A helical surface rich in alanine and phenylalanine, with charged residues scattered around it, poses a problem of fit: a binder must cover the nonpolar side chains without stranding a charge away from water. Here that surface belongs to an ECF-subfamily RNA polymerase sigma-70 factor from Micromonosporaceae, and the binder is a nanobody. All structures and binding outcomes are computer predictions, not measurements.

Target: MSPPVRDRDRGTLEPVPATGASATGASAVAGFDEFYAANFDSLTLQLCAYTGDLAFAQDLVQDAFCRALPRWQTISMYDNPTAWVRRVAWNLAKNRFRQVRRAFAAAARMRPATVDAPTADRVDLVRALAKVPARARRVFILYHIADLSIADIAVQEQAAENTVKSWLRRARLVLAEELAEKWTEDDGAGSR

Starting nanobody: EVQLVESGGRLVRTGGSLRLSCAASGFTFSKWDMGWFRQAPGKEREVVAAIMPGGFMTWHADFVKGRFTISRDNAKNTVYLQMNSLKPEDTAVYYCAALGLDRRGPFKVYWGQGTQVTVSS

Backbone model:
């Protein structure tokens, strides 16, 4: 039984429940689940209005909620927990743009041949995984290597099942292109 | 295939203005980060400006801040660079570039062929 070991789950317990292996973990997660469900779509639309990109907005808001979870007991006591999550998502957008700017600056200084030369297969997977975004990389490892179900990953990662599926799709696409490069010079027509 | 075609480069006098355009095809333009680069004779290539897919988040290098403005029109698959208060040191070949993930894997940088801007004193 997942964190169902409820300590009679009063939810009204002090902000500092002794959770670890205790039963109060479930009530803390439940409070967060309700907050997430109530705010995700609205925050996504707000971020989309600022970024102009719905898919990117969804990723930003999801990441912001993932950052809120470990701090939930503190954040839930703020005057406006939703505003906290929104500011984090906005800062993540600015940070992503900073990364894009740095990637362009690096490309300006690079030799024409980027680091695309295939390496030995044992290094290829590790290198390919490094190019997968961190959250999608973790989900890929949990699903394909650790054999967790989508539902289990969703609970563990504190994400919707559709979000987990989206991360898996992103990871698979990145990996397929990285690894297939070695074998695809005559398979150019294979893309769909 | 990915194609980026710059246009609008020409000779202008110091203090003048010029608008560069870059027409894009062969990819889902609205999902890609775009940028402008320049390379002056005998100098290394440098980033001038960048813009995210939504068109709302932009960055400009300090040496052009306040004078150049990047923008994009996703309906026309075009990115622009409005250049005002031009100086002789802005003389360079200007390149459009695209950065983004496609179906084939990690992000890649695609370059246009460039358009020449010459600013005379």
């Amino acid at each position: 039984m997942s964190p169902p070991v409820r300590d009679r789950d009063r939810g009204t317990l002090e902000p500092v429940p002794a959770t670890g292996a205790s039963a109060t973990g479930a009530s803390a997660v439940a409070g967060f689940d309700e907050f997430y469900a109530a705010n995700f779509d609205s925050l996504t639309l707000q971020l989309c209005a600022y970024t102009g990109d719905l898919a990117f907005a969804q990723d930003l808001v999801q990441d912001a909620f993932c950052r809120a979870l470990p701090r939930w007991q503190t954040i839930s006591m703020y005057d406006n927990p939703t505003a906290w999550v929104r500011r984090v998502a906005w800062n993540l957008a600015k940070n992503r743009f900073r990364q894009v700017r740095r990637a362009f600056a690096a490309a300006a200084r690079m030799r024409p041949a980027t680091v695309d030369a295939p390496t030995a297969d044992r290094v290829d997977l590790v290198r390919a995984l490094a190019k997968v975004p961190a959250r999608a990389r973790r989900v890929f490892i949990l699903y394909h290597i650790a054999d967790l179900s989508i539902a289990d990953i969703a609970v563990q990662e504190q994400a919707a099942e559709n979000t987990v599926k989206s991360w898996l799709r992103r990871a698979r696409l990145v990996l397929a292109e990285e690894l297939a490069e070695k074998w695809t010079e005559d398979d150019g027509a294979g893309s769909r | 295939e990915v194609q980026l075609v710059e246009s609008g480069g020409r000779l202008v006098r110091t203090g003048g203005s010029l608008r560069l355009s870059c027409a894009a095809s062969g990819f889902t333009f609205s999902k890609w980060d775009m940028g402008w680069f320049r390379q002056a004779p005998g100098k290394e290539r440098e980033v001038v400006a960048a813009i995210m897919p939504g068109g709302f988040m932009t960055w400009h290098a300090d040496f052009v801040k306040g004078r150049f403005t990047i923008s994009r029109d996703n309906a026309k698959n075009t990115v622009y660079l409005q250049m005002n208060s031009l100086k002789p040191e802005d003389t360079a070949v200007y390149y459009c570039a695209a950065l983004g993930l496609d179906r084939r894997g990690p992000f890649k940088v695609y370059w246009g062929q460039g358009t020449q801007v010459t600013v005379s004193s």

Numbering is sequential along each chain and follows no antibody scheme. At the start, the nanobody's CDR2 gathers around target F97, while framework and CDR3 residues line the helix bearing target F104. Each mutant is made from, and compared with, the template, meaning the best design so far.

The first mutant, A97→Y, replaces a CDR3 alanine that grazes target F104. Think of it as a predicted downgrade to binding. No reliable pose emerges, so crowding by the tyrosine ring is only a guess.

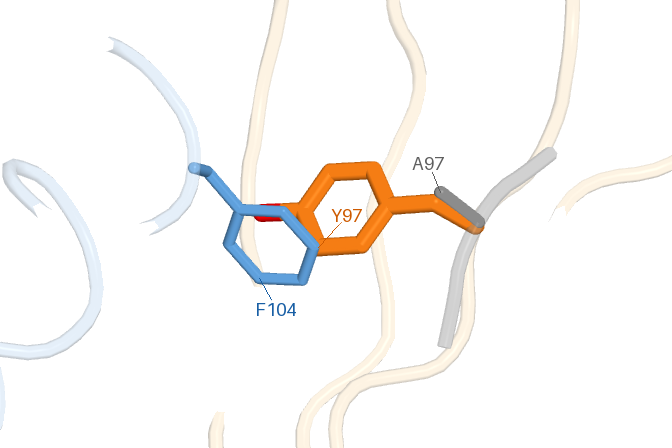
A97→Y is overlaid beside target F104, with the old side chain gray, the new one orange and the target blue. In every panel, a dashed line is a polar contact in that particular model; only those that persist from model to model count as bonds in the text.

G54→Y changes a CDR2 glycine lying at the edge of contact with target T51 and G52. For binding, the edit is predicted to be harmful. The model cannot place this mutant with confidence; the loop may need glycine's small size or flexibility.

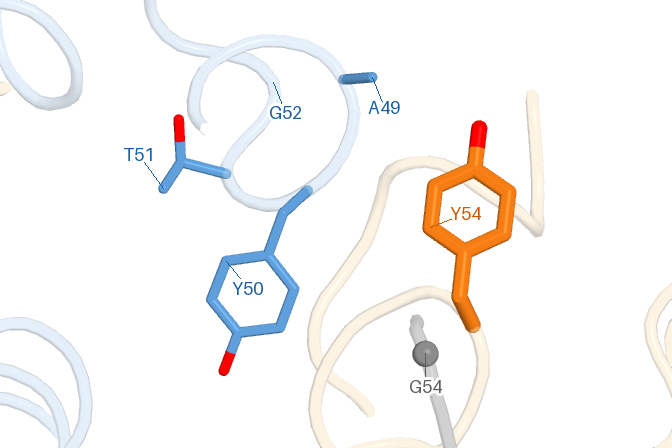
G54→Y is shown with target A49, Y50, T51 and G52.

G105→K puts lysine at a CDR3 position with no lasting target contact. After this edit, the nanobody is expected to bind as before, and the template stays. The pose is uncertain, so no partner can be assigned to the new charge.

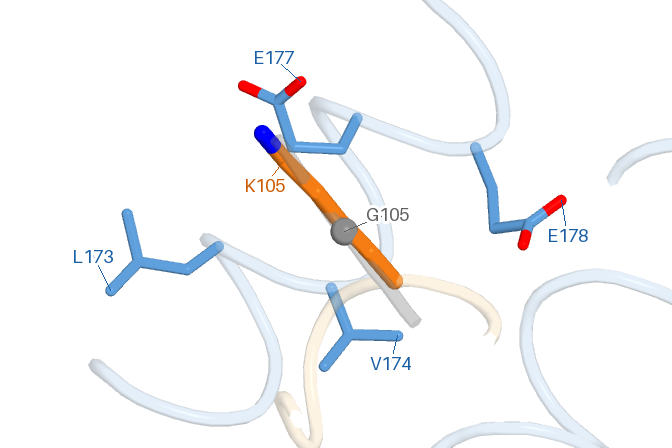
G105→K is overlaid on the template's pose near target L173, V174, E177 and E178.

G100→Y/P106→S alters two CDR3 residues, neither in steady contact with the target. Think of the pair as a large upgrade to predicted binding; it becomes the template. Neither new side chain holds a contact either, but the pose shifts. The backbone of binder L101 hydrogen-bonds to target R96 and binder W111 reaches target A108, while binder L99 leaves target V100. Replacing a glycine and a proline may reshape the loop, though neither edit can be credited alone.

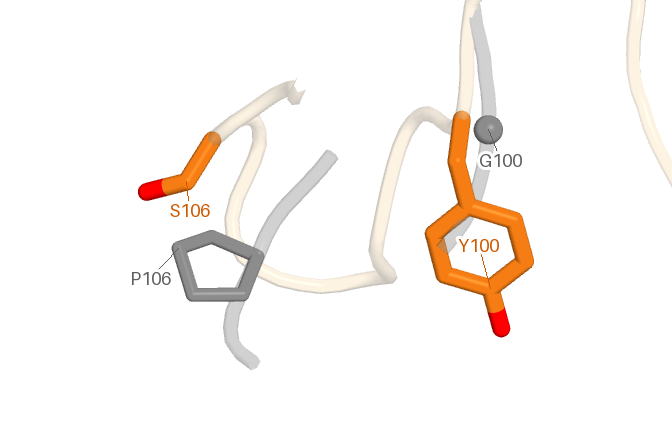
G100→Y and P106→S are shown with no target residue near enough to draw.

M57→L swaps a CDR2 methionine resting against target T51, W90, A93 and F97. For binding, it is computed to be inconsequential, and it is not kept. In a shifted pose, leucine meets target Y50, T51 and F97, suggesting that another nonpolar side chain can do similar work.

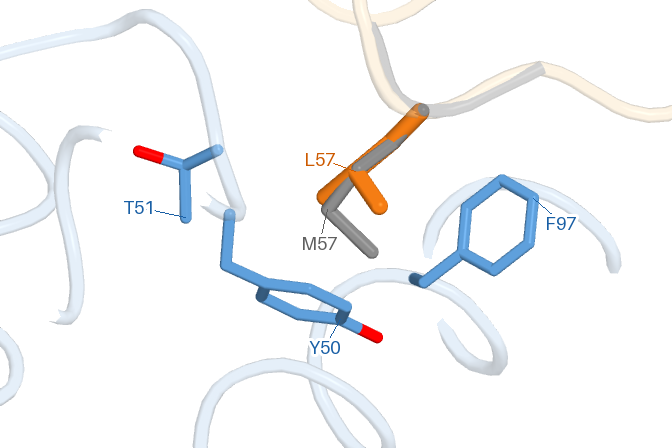
M57→L is shown with target Y50, T51 and F97.

A97→V/L101→Y changes the alanine beside target F104 and a leucine that lies against target R96, Q99 and V100. After these edits, the nanobody is predicted to bind more loosely. Valine packs against target F104, but tyrosine keeps only target Q99, and its backbone hydrogen bond to target R96 is gone. Those losses may outweigh a new salt bridge from binder D33 to that arginine.

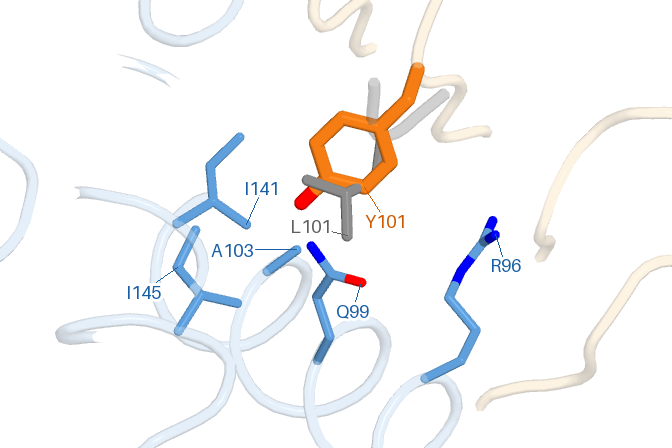
L101→Y is shown with target R96, Q99, A103, I141 and I145.

G54→Q/L99→E replaces the glycine skirting target T51, G52 and D53 and a CDR3 leucine seated on target A103 and F104. Think of this as a large predicted downgrade. There is no dependable pose, but a carboxylate would plausibly be costly on that nonpolar patch, and losing the glycine may add to the cost.

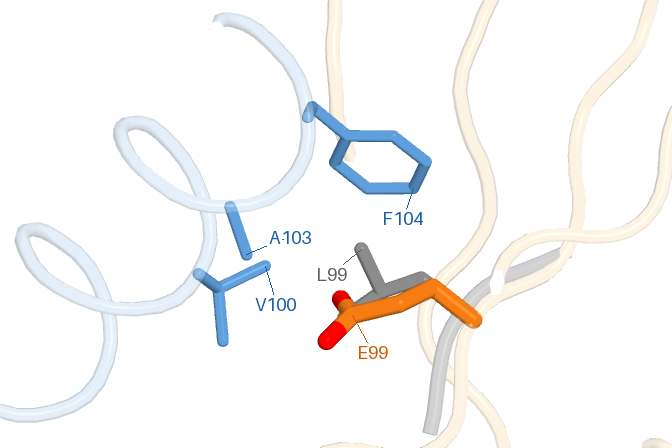
L99→E is overlaid on the template's pose beside target V100, A103 and F104.

G35→V adds a branched side chain where CDR1 just brushes target F104. For binding, it is predicted to be very harmful. The model settles on no clear pose. Glycine may be leaving room that the target's ring needs.

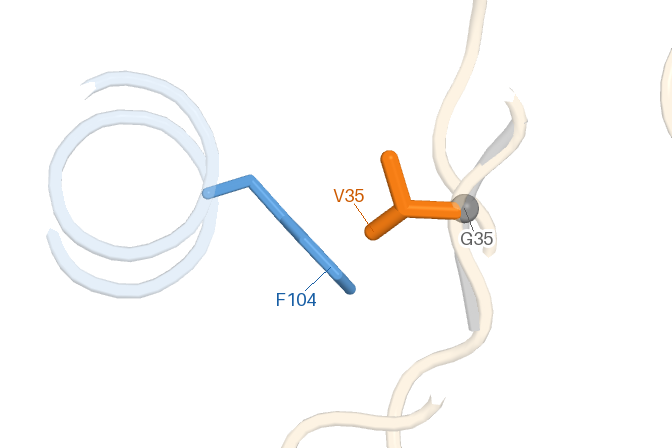
G35→V is overlaid on the template's pose beside target F104.

A50→E/F56→L edits two CDR2 residues: the alanine contacts target F97 and F104, and the phenylalanine spans target A49 through G52. After both edits, binding is expected to be about the same, so the template stands. Glutamate forms a salt bridge with target R101 and still touches target F104, while leucine covers only target T51 and G52. The new charge pair may offset the reduced packing.

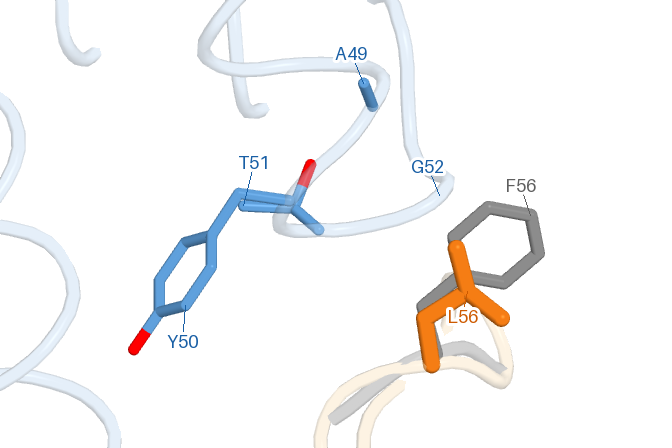
Binder F56→L is shown with target A49, Y50, T51 and G52.

G35→Q/F56→L/V109→Y changes the glycine near target F104, the same CDR2 phenylalanine, and a CDR3 valine on target A107. Think of the trio as a large downgrade to modelled binding. The nanobody sits differently, with glutamine on target R101, leucine on target Y50, and tyrosine against target F104, A107, R111 and V123. Filling position 35 is a reasonable suspect, given the result for valine alone there.

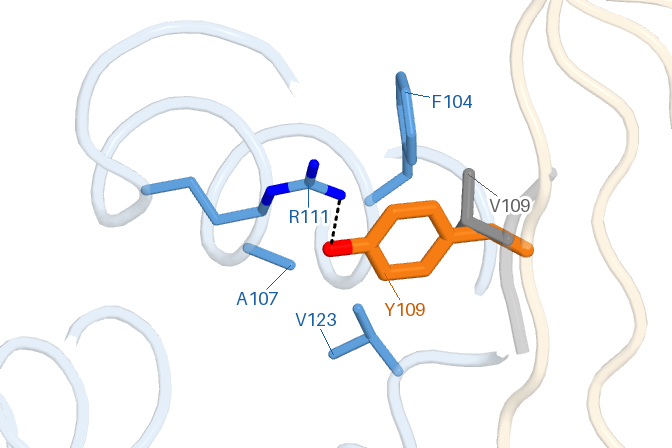
V109→Y is shown with target F104, A107, R111 and V123.

D33→S/A97→R/F107→S replaces an aspartate against target V100 and F104, the alanine near target F104, and a phenylalanine on target A103. For binding, the combination is predicted to be harmful. Binder S33 and R97 both touch target F104, but binder S107 has no stable partner, and framework residues F37 and R45 lose target A108. Lost nonpolar cover and bulk at position 97 could both contribute.

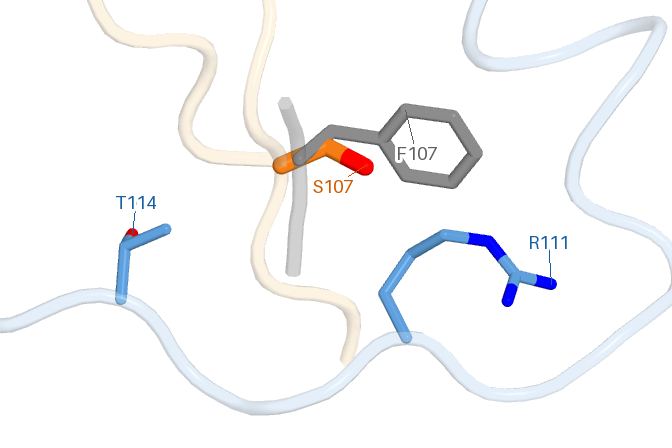
F107→S is shown with target R111 and T114.

M57→F/T58→S changes the methionine lying across target T51, W90, A93 and F97, and a threonine that scarcely reaches target F97. Afterward, the nanobody is predicted to bind much as before, and neither edit is kept. Serine stays marginal, while phenylalanine contacts target Y50, T51 and F97, just as leucine does. Position 57 seems tolerant of different nonpolar shapes.

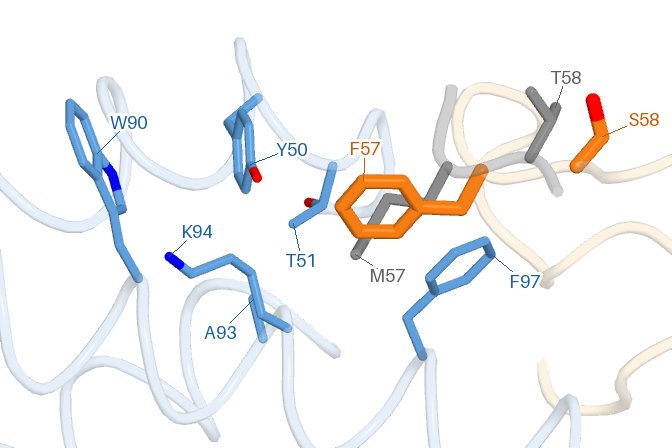
M57→F and T58→S are shown with target Y50, T51, W90, A93, K94 and F97.

G35→V/L-for-V at position 109, that is G35→V/V109→L, enlarges the glycine by target F104 and the valine on target A107. Think of it as a large downgrade in predicted binding. No trustworthy pose is available, but G35→V alone does similar damage, so leucine need not be at fault.

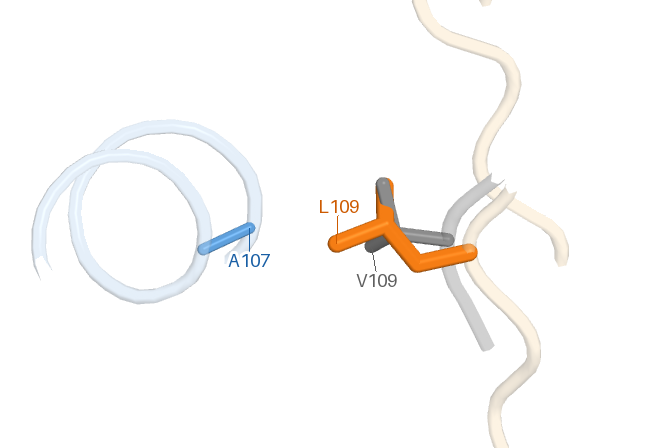
V109→L is overlaid on the template's pose beside target A107.

D33→N turns the CDR1 carboxylate against target V100 and F104 into an amide. For binding, this is predicted to be beneficial, and the mutant becomes the template. Asparagine keeps both contacts. As the pose shifts, binder M57 gains target Y50, while binder R45 and V47 lose target A108 and A105, respectively. A neutral group of similar size is probably easier to bury against nonpolar neighbors.

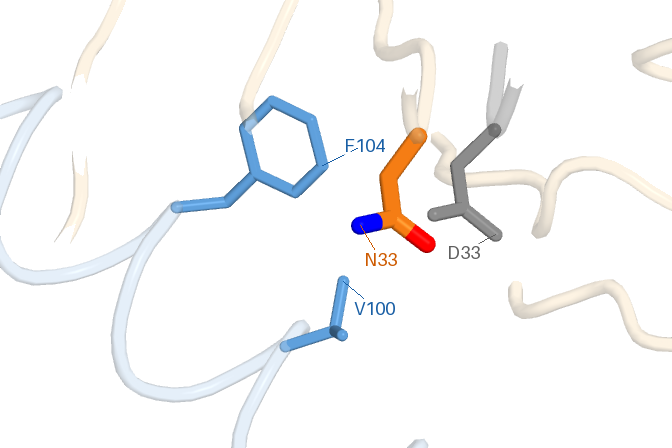
D33→N is shown with target V100 and F104.

T58→A/D102→S/R104→S trims the threonine grazing target F97 and two charged CDR3 residues without steady contacts. After these edits, the nanobody is expected to bind tighter, and all three enter the template. Binder A58 stays marginal, the backbone of binder S102 hydrogen-bonds to target R96, and binder S104 brushes target H144. Binder Y100 now meets target D147, and binder R103 forms a salt bridge with target D59. Removing the flanking charges may help that arginine settle, though the edits are not tested separately.

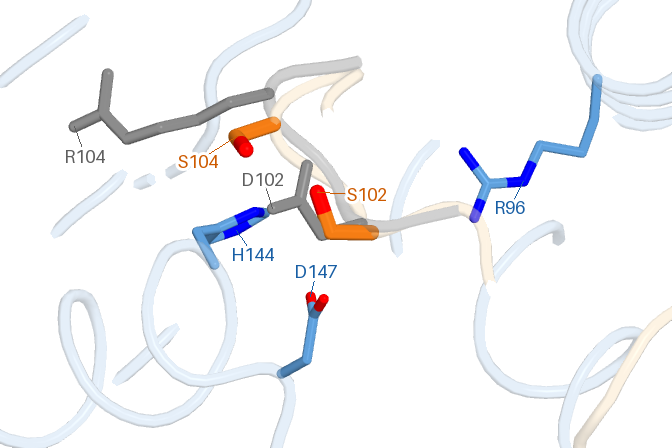
D102→S and R104→S are shown with target R96, H144 and D147.

K31→R/G54→S/S102→D changes a lysine paired with target D152, the glycine near target T51 through D53, and the serine whose backbone bonds to target R96. Think of this set as a large predicted downgrade. Binder S54 hydrogen-bonds to the backbone of target Y50 and T51, and binder D102 keeps the backbone bond. However, binder R31 loses the salt bridge, binder Y100 leaves target D147, and binder R103 leaves target Y143. The new bonds apparently cannot repay those losses.

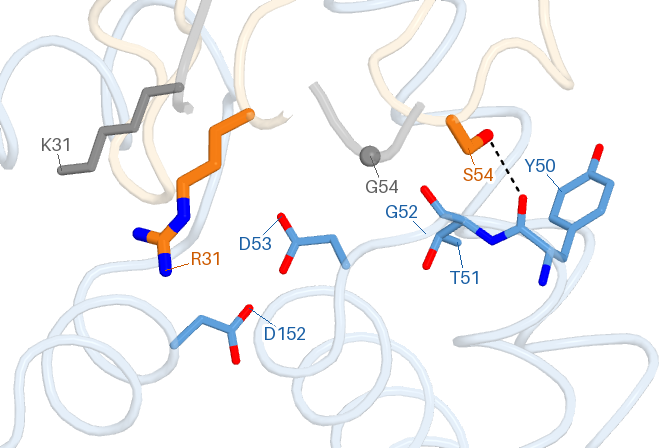
G54→S and K31→R are shown with target Y50, T51, G52, D53 and D152.

The best design overall carries D33→N/T58→A/G100→Y/D102→S/R104→S/P106→S. It is predicted to bind far better than the start, and its interface is modelled with confidence.

Final nanobody: EVQLVESGGRLVRTGGSLRLSCAASGFTFSKWNMGWFRQAPGKEREVVAAIMPGGFMAWHADFVKGRFTISRDNAKNTVYLQMNSLKPEDTAVYYCAALYLSRSGSFKVYWGQGTQVTVSS

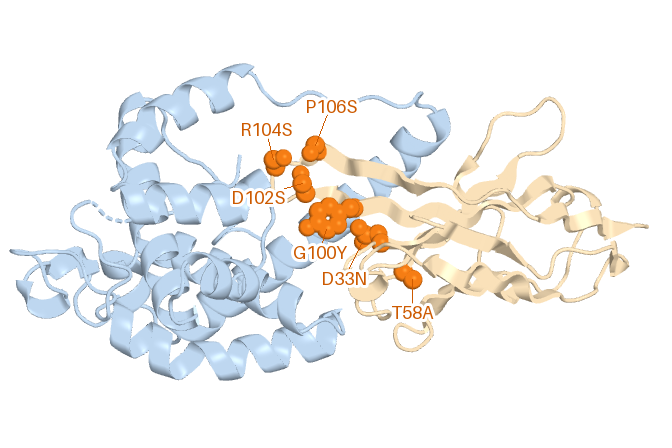
The final complex has the target in pale blue and the binder in pale orange, with side chains that differ from the start as orange spheres.

The predictions favor a close-fitting, mostly nonpolar center. Binder F37, V47, A50 and L99 surround target F104, alongside position 33, where neutral asparagine is preferred to aspartate. Binder M52, M57 and W59 cover target F97, binder F56 lies along target A49 through G52, and binder F107 and W111 meet target A107. Position 57 accepts leucine or phenylalanine, and glutamate at position 50, tested only with F56→L, is tolerated with target R101 as its partner.

Around that center, the predictions favor matched polar groups: binder K31 with target D152, binder R103 with target D59 and D147, and the backbone of binder L101 and S102 with target R96. The favored CDR3 has tyrosine at 100 and serines at 102, 104 and 106, although these arrive in groups. Avoid enlarging binder G35 above all, and keep G54 and A97 small. On the less direct evidence of combined edits, also avoid a charge at binder position 99, a bulky ring at 101 and a small polar residue at 107.